# A nanobody against a Caldisphaera UPF0033 domain-containing protein

The starting design is a 116-residue nanobody that sets all three CDR loops against a largely helical face of its target, a UPF0033 domain-containing protein from Caldisphaera.

Target sequence: MKKIDLTNLDCPEPMVLAYRELSKLDQGEEVEIIMDNEDCAYSSYNLIKNSGVALVTIVNETNKLYKLHVIKLRDLRNSMFAL

Starting design: EVQLVESGGGLVQPGRSLTLSCAASGFTVSTNLTGWYRQAPGKQRELVAAIFFDFIKYADSVKGRFTISRDNAKNSIYLQMNSLRPEDTALYYCAALSVETERWYWGQGTQVTVSS

Computed backbone of the complex, before any changes:
């Protein structure tokens, strides 16, 4: 499982990079994404969840450390949400 | 080619308002990160406001006074600046971070000067 560290970045840059990583995943691939900003982490979770192309969970492991686990279900380019 | 063209800067008195505009071409503002940065003489460039999908962020110094907005039909973003202060004096840049290229793109900047 690929692990991506998006800590020490100013929000919302981590959201953009997380969304880009989602677009790179093939069906069935998984990624773990680590962020250190609460607003950015939960906004990324909602963006990925609402995309309709992946399953996503979020866990706050410590103060200001958030881990997203993403499982790709289908190609983002073919999403009916036009994302 | 990505282009960002700012307009709307000028000299204004403290307490007045100004609206900045940024017309984008070569990418779509609705699906990429866009925003406003500013740089005062002798200081580092700093974020003013950013928008990505439904997410909006402001610098603490401008919260409640500045509002970023997006017009998808015109592929443009705006910055409404109310209750302007001398410390808002800076060169204001339109900027974007592209999802596809993972690169930052910058406009030429528009000067805002707040002085009596």
């Amino acid at each position: 499982m690929k692990k991506i560290d998006l800590t020490n970045l100013d929000c919302p840059e981590p959201m953009v990079l997380a969304y880009r990583e989602l677009s790179k995943l093939d069906q069935g691939e998984e990624v773990e994404i680590i962020m250190d900003n609460e607003d950015c982490a939960y906004s990324s979770y909602n963006l990925i969840k609402n995309s309709g192309v992946a399953l996503v969970t979020i866990v706050n492991e410590t103060n200001k450390l958030y881990k997203l686990h993403v499982i790709k279900l289908r190609d983002l380019r073919n999403s009916m949400f036009a994302l | 080619e990505v282009q960002l063209v700012e307009s709307g800067g000028g000299l204004v008195q403290p307490g007045r308002s100004l609206t900045l505009s940024c017309a984008a071409s070569g990418f779509t503002v609705s699906t990429n990160l866009t925003g406003w940065y500013r740089q005062a003489p002798g200081k580092q460039r700093e974020l003013v406001a950013a928008i990505f999908f439904d997410f909006i962020k402001y610098a603490d110094s401008v919260k409640g006074r500045f509002t970023i907005s997006r017009d998808n039909a015109k592929n443009s973003i705006y910055l409404q600046m109310n209750s302007l202060r001398p410390e808002d004096t800076a060169l204001y840049y339109c900027a974007a971070l592209s999802v596809e290229t993972e690169r930052w793109y910058w406009g030429q900047g528009t000067q805002v000067t707040v002085s009596s």

Every structure and outcome here comes from computational prediction and assessment of the interface, and none is measured. Residues are numbered sequentially along each chain, without an antibody scheme.

In the middle of the site, the target's Val16 is surrounded by the binder's Leu33, Phe52 and Leu97. The CDR2 rings Phe52, Phe53 and Phe55 spread over a patch that includes target Pro12, Met15, Tyr19 and Leu47. Binder Ala50 also touches that proline, and binder Lys57 hydrogen-bonds to the backbone of target Cys11. Farther along the helix, Val99, Glu100 and Glu102 of CDR3 gather around the target's Arg20.

## The CDR2 rings and the hydrophobic centre

Carrying Phe55Val, the binder is predicted to attach less firmly than the starting design. The phenylalanine spans target Cys11, Pro12, Met15, Asp39 and Ser43, whereas valine reaches only Met15. Binder Lys57 also loses its hydrogen bond, so the ring probably both covers surface and steadies this end of CDR2.

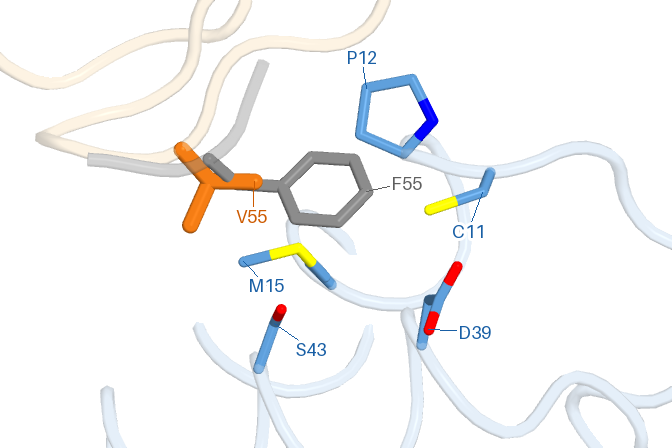
Phe55Val, with the old side chain in gray, the new one in orange, and target Cys11, Pro12, Met15, Asp39 and Ser43 in blue. In every panel, a dashed line is a polar contact in that particular model; the text follows the consensus of the predictions, so the two can differ.

Predicted binding by the Leu97Ile mutant falls far behind that of the best design so far, still the starting one. This CDR3 leucine lies against target Glu13 and Val16, and with isoleucine the nanobody cannot be placed reliably. Size and hydrophobicity hardly change, which suggests that the shape of the side chain matters here.

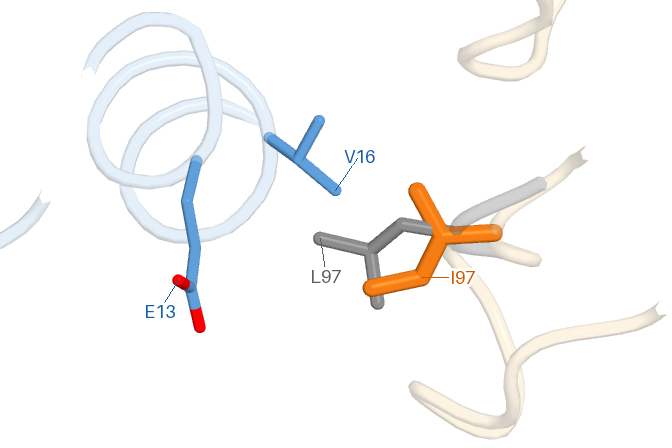
Leu97Ile beside target Glu13 and Val16.

Phe53Val, back in CDR2, impairs modelled binding. Valine keeps the contact with target Leu47 and picks up target Phe81, but gives up the ring's contact with Tyr19. Binder Val99 leaves that tyrosine too. CDR3 makes new contacts with target Glu13 and Leu17, apparently too little to repay the lost aromatic packing.

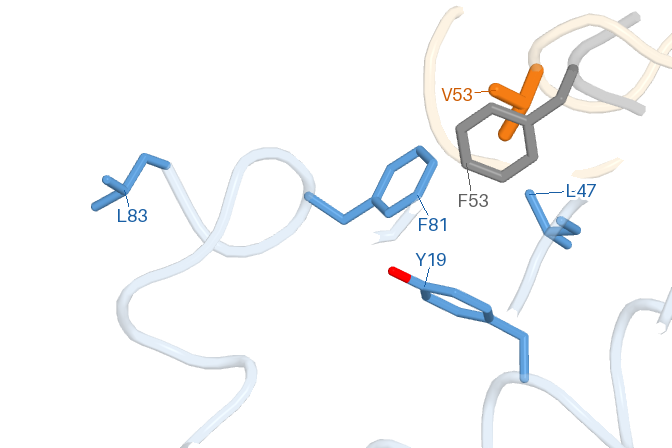
Phe53Val with target Tyr19, Leu47, Phe81 and Leu83.

The model suggests that Phe52Asp leaves affinity far lower than before. Phe52 normally rests on target Met15, Val16 and Leu47, and the mutant has no dependable bound arrangement. Removing a large ring from this nonpolar patch is the likely cause, perhaps worsened by the cost of burying a carboxylate.

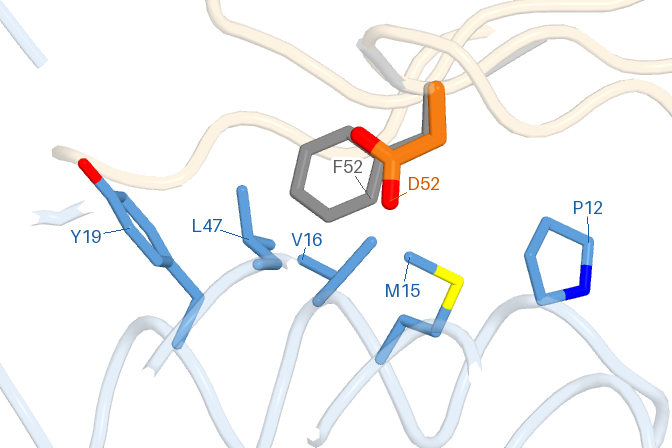
Phe52Asp laid onto the earlier design's pose, with target Pro12, Met15, Val16, Tyr19 and Leu47.

## CDR3 near the target's Arg20

With Glu100Trp, the binder is expected to hold the target less firmly. Position 100 makes a backbone hydrogen bond to target Arg20, which survives, and the indole adds contact with target Ser23. However, binder Ala50 comes off target Pro12 and binder Leu97 off target Glu13. A gain at the rim seems to disturb the seating elsewhere.

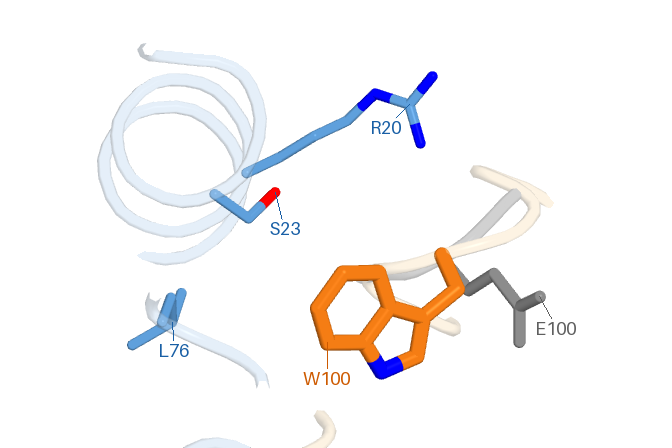
Glu100Trp near target Arg20, Ser23 and Leu76.

Computed binding by the Ser98Met mutant resembles that of the best design so far. Neither side chain touches the target consistently. Nearby, binder Glu102 gains contact with target Leu17 and loses its salt bridge to target Lys24, with no evident net benefit, so the serine stays.

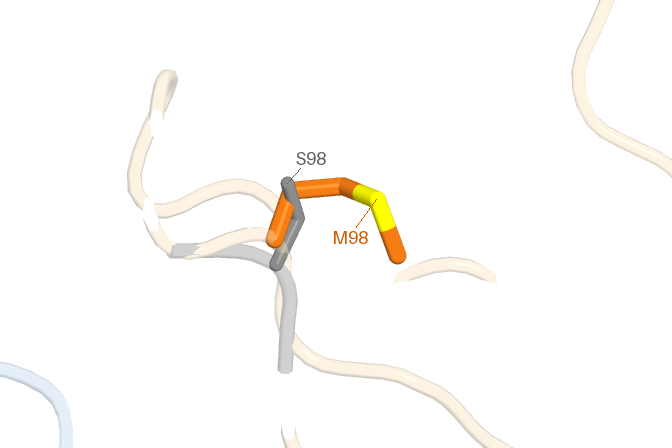
Ser98Met, with no target residue close enough to be drawn.

Val99Asp puts a negative charge beside the target's arginine, and it impairs predicted binding. Valine leans on target Tyr19 and Arg20, while aspartate keeps the tyrosine contact and forms a salt bridge with the arginine. But binder Leu97 loses target Glu13 and Val16, and binder Ala50 loses target Pro12. An ion pair has to compete with water, and this one probably cannot make up for the lost packing.

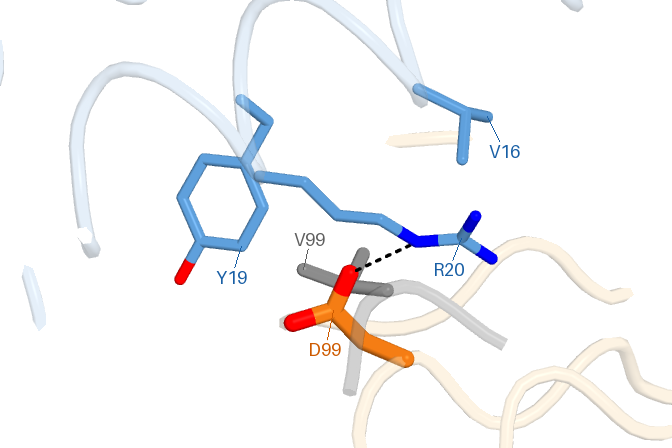
Val99Asp with target Val16, Tyr19 and Arg20.

## Around the target's Pro12 and Val16

According to the model, Leu33Lys leaves affinity far lower than before. The CDR1 leucine covers target Pro12 and Val16, and with lysine no trustworthy complex emerges. Neither of those target side chains can compensate a charge, which plausibly explains the size of the drop.

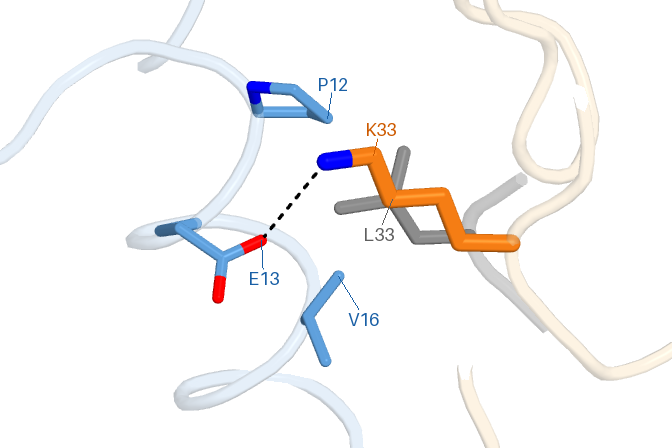
Leu33Lys facing target Pro12, Glu13 and Val16.

Carrying Leu33Val, the binder is predicted to attach less firmly. Valine is a carbon shorter, misses target Pro12 and only grazes Val16. Binder Ala50 and Leu97 also slip off target Pro12 and Glu13, respectively. The position appears to need reach as well as nonpolar character.

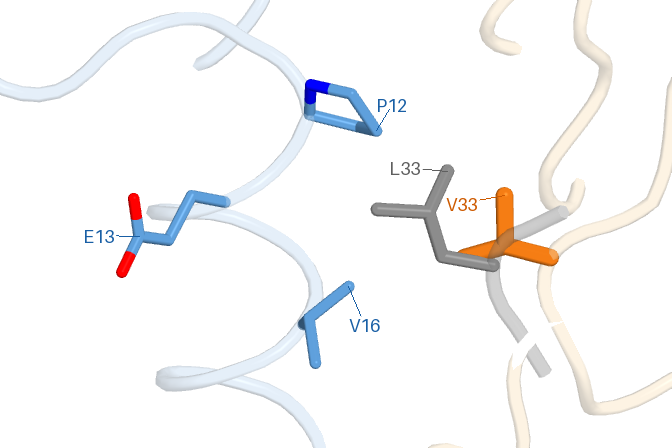
Leu33Val facing target Pro12, Glu13 and Val16.

Modelled binding by the Phe52Met mutant trails that of the best design so far by a wide margin. Methionine is hydrophobic and fairly large, yet the prediction settles on no convincing complex. A flexible chain presumably cannot reproduce the broad, rigid surface that the ring offers target Met15, Val16 and Leu47.

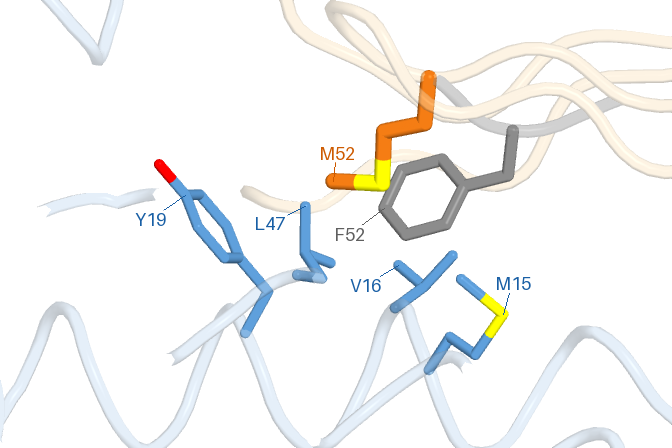
Phe52Met among target Met15, Val16, Tyr19 and Leu47.

Phe52Val, a small branched replacement at the same spot, severely impairs predicted binding. Again there is no reliable pose from which to read new contacts. With aspartate, methionine and valine all faring badly, the simplest inference is that this patch depends on the size and shape of the ring.

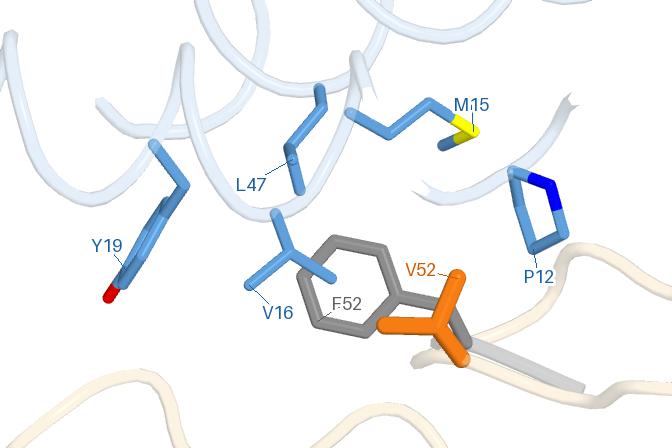
Phe52Val among target Pro12, Met15, Val16, Tyr19 and Leu47.

## The end of CDR3 beside the target's Glu13

The model suggests that Trp104Tyr lowers affinity. The tryptophan only brushes target Glu13, and tyrosine makes no lasting contact. Binder Ala50 also loses target Pro12, and binder Leu97 loses target Glu13, so the indole may matter mainly as a support for other binder residues.

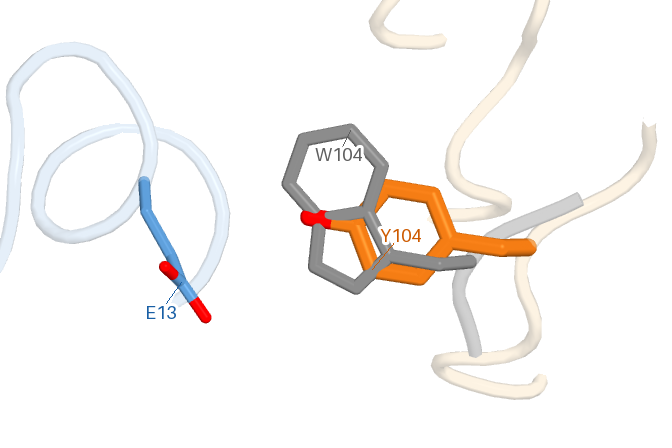
Trp104Tyr next to target Glu13.

With Trp104Glu, the binder is likewise expected to attach less firmly. Glutamate finds no steady partner, the same Ala50 and Leu97 contacts go, and binder Phe52 parts from target Leu47. Repulsion from target Glu13 could contribute, but since neutral tyrosine also does worse, loss of the indole is the more economical explanation.

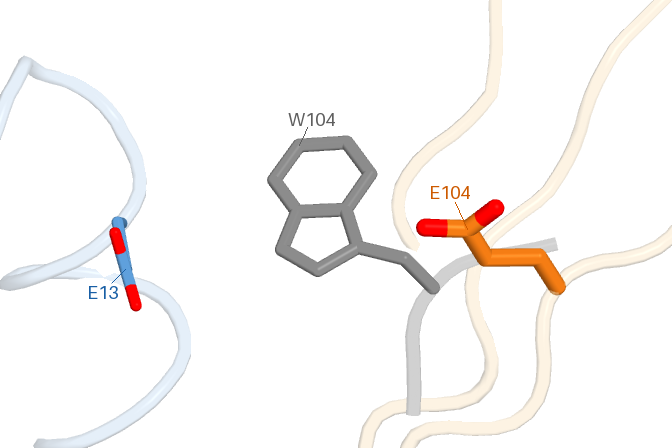
Trp104Glu next to target Glu13.

## From the target's Asp39 to the central helix

Predicted binding by the Phe55Tyr mutant surpasses that of the starting design, making it the best design so far. The ring keeps its contacts with target Cys11, Pro12, Met15, Asp39 and Ser43, and now hydrogen-bonds to Asp39. Tyrosine seems well suited to this boundary between nonpolar and polar surface, adding a hydroxyl without giving up the coverage that valine loses. The mutation is carried forward.

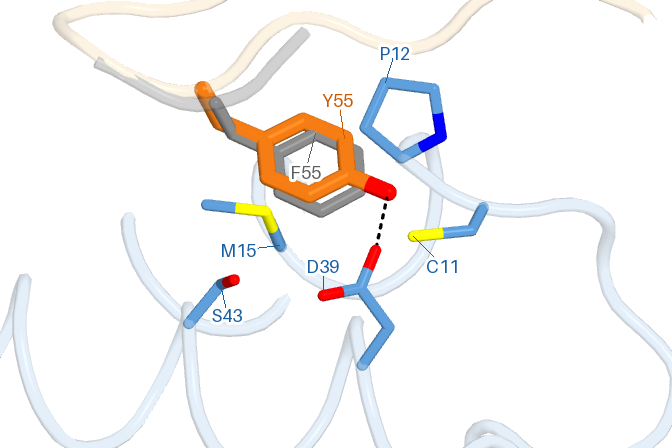
Phe55Tyr with target Cys11, Pro12, Met15, Asp39 and Ser43.

Leu97His, made on that background, impairs computed binding. Where leucine fits against target Glu13 and Val16, histidine scarcely reaches Val16. Across the interface, binder Tyr55 loses its hydrogen bond to target Asp39 and its contact with Ser43. Together with the isoleucine result, this suggests that leucine's particular shape helps seat the whole nanobody.

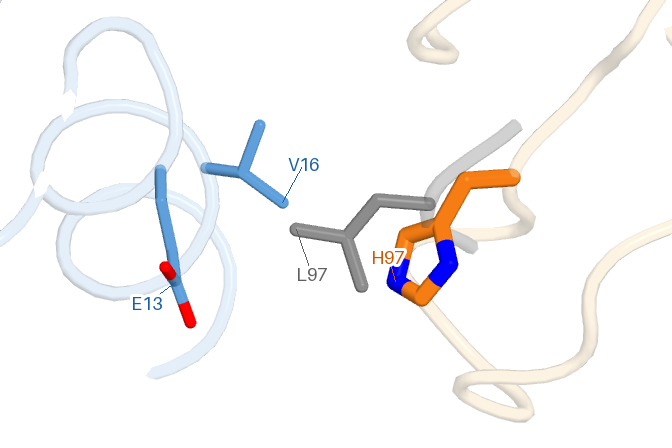
Leu97His beside target Glu13 and Val16.

The model suggests that Glu102Tyr leaves affinity higher than before. The glutamate forms salt bridges with target Arg20 and Lys24. Tyrosine gives these up, lies along target Glu13, Val16, Leu17 and Arg20, and hydrogen-bonds to Glu13.

There are costs: binder Tyr55 loses its hydrogen bond to target Asp39 and its contact with Ser43, and binder Leu97 comes off target Glu13. Broader coverage of the helix apparently outweighs them, and Glu102Tyr joins Phe55Tyr in the best design so far.

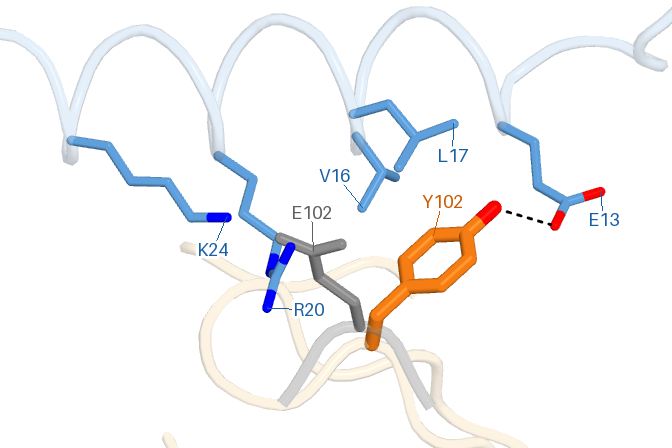
Glu102Tyr along target Glu13, Val16, Leu17, Arg20 and Lys24.

## The hydrophobic centre and its neighbours

Carrying Leu33Trp as well, the binder is predicted to attach less firmly. Tryptophan touches target Pro12 but no longer Val16, and the CDR2 contacts shift. Binder Tyr55 leaves target Cys11 and Pro12 and gains Ser43, while binder Lys57 swaps its backbone hydrogen bond for a salt bridge with target Asp39. Binder Leu97 does regain target Glu13, but the bulky indole seems to lever CDR2 away from the target's loop.

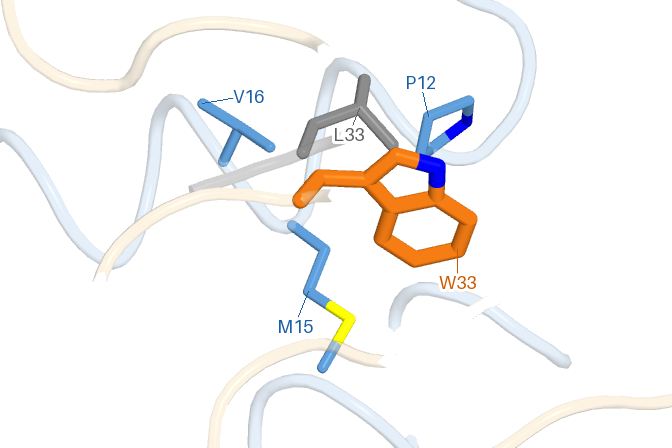
Leu33Trp with target Pro12, Met15 and Val16.

Computed binding by the Ser98Leu mutant exceeds that of the best design so far, and the mutation is kept. Like serine, leucine makes no steady contact with the target, and the only change is that neighbouring Leu97 recovers its contact with target Glu13. Leucine may influence how CDR3 sits, but methionine here is neutral in the starting design, and the contacts do not really explain the gain.

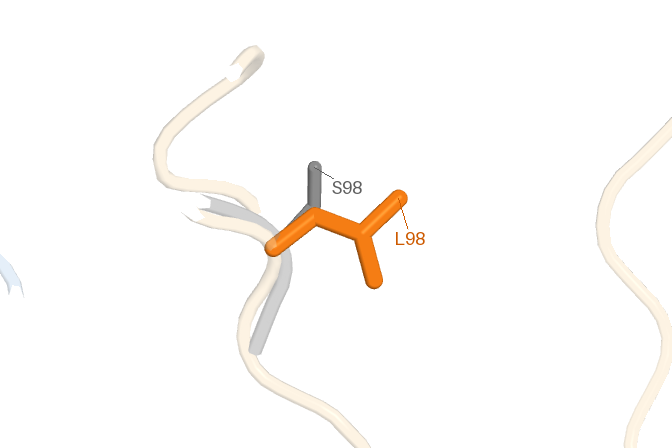
Ser98Leu, with no target residue near enough to appear.

Phe53Val, tried again on this newer background, impairs predicted binding once more. Valine keeps target Leu47 and loses Tyr19. Binder Tyr55 regains its hydrogen bond to target Asp39, and binder Tyr102 gains packing against target Glu13, yet these do not compensate. The same loss in both backgrounds argues that the ring's contact with target Tyr19 matters.

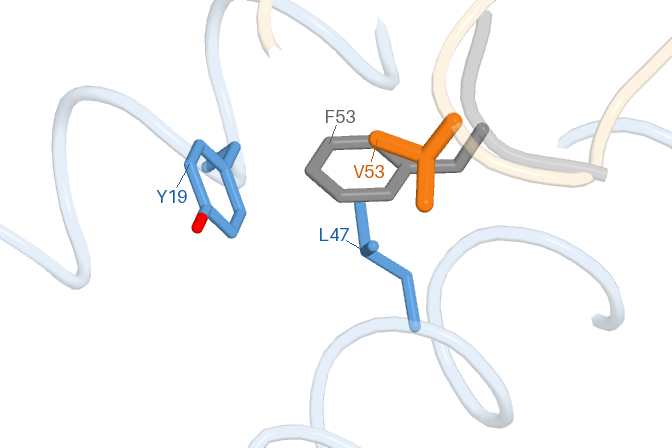
Phe53Val beside target Tyr19 and Leu47.

## The whole interface

The best design overall is Phe55Tyr/Ser98Leu/Glu102Tyr. Its interface is modelled with confidence, and its predicted binding is far better than that of the starting design.

Final design: EVQLVESGGGLVQPGRSLTLSCAASGFTVSTNLTGWYRQAPGKQRELVAAIFFDYIKYADSVKGRFTISRDNAKNSIYLQMNSLRPEDTALYYCAALLVETYRWYWGQGTQVTVSS

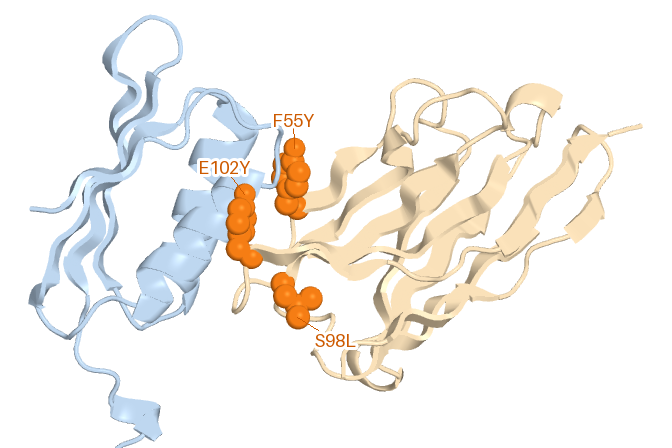
The final complex, with the target in pale blue, the binder in pale orange and the side chains that differ from the start as orange spheres.

Against this target, the predictions favor closely fitted nonpolar side chains over its Pro12, Met15, Val16, Tyr19 and Leu47. On the binder, that means phenylalanine at 52 and 53 and leucine at 33 and 97, with Val99 covering the target's Tyr19 and Arg20. On either side they favor tyrosine, which can both pack and hydrogen-bond. Binder Tyr102 covers the helix and bonds to target Glu13, while binder Tyr55 lies against target Asp39, although its hydrogen bond there is absent from the final model. Binder Lys57 and Glu100 keep their hydrogen bonds, and Leu98 and Trp104 are preferred despite little or no direct contact, perhaps as supports for CDR3.

The predictions disfavor charge in the hydrophobic centre, smaller replacements for the CDR2 rings, and tryptophan at binder position 33 or 100. Even conservative changes of shape at 33, 52 and 97 are costly, and a new salt bridge or rim contact is not expected to help when it comes at the expense of central packing.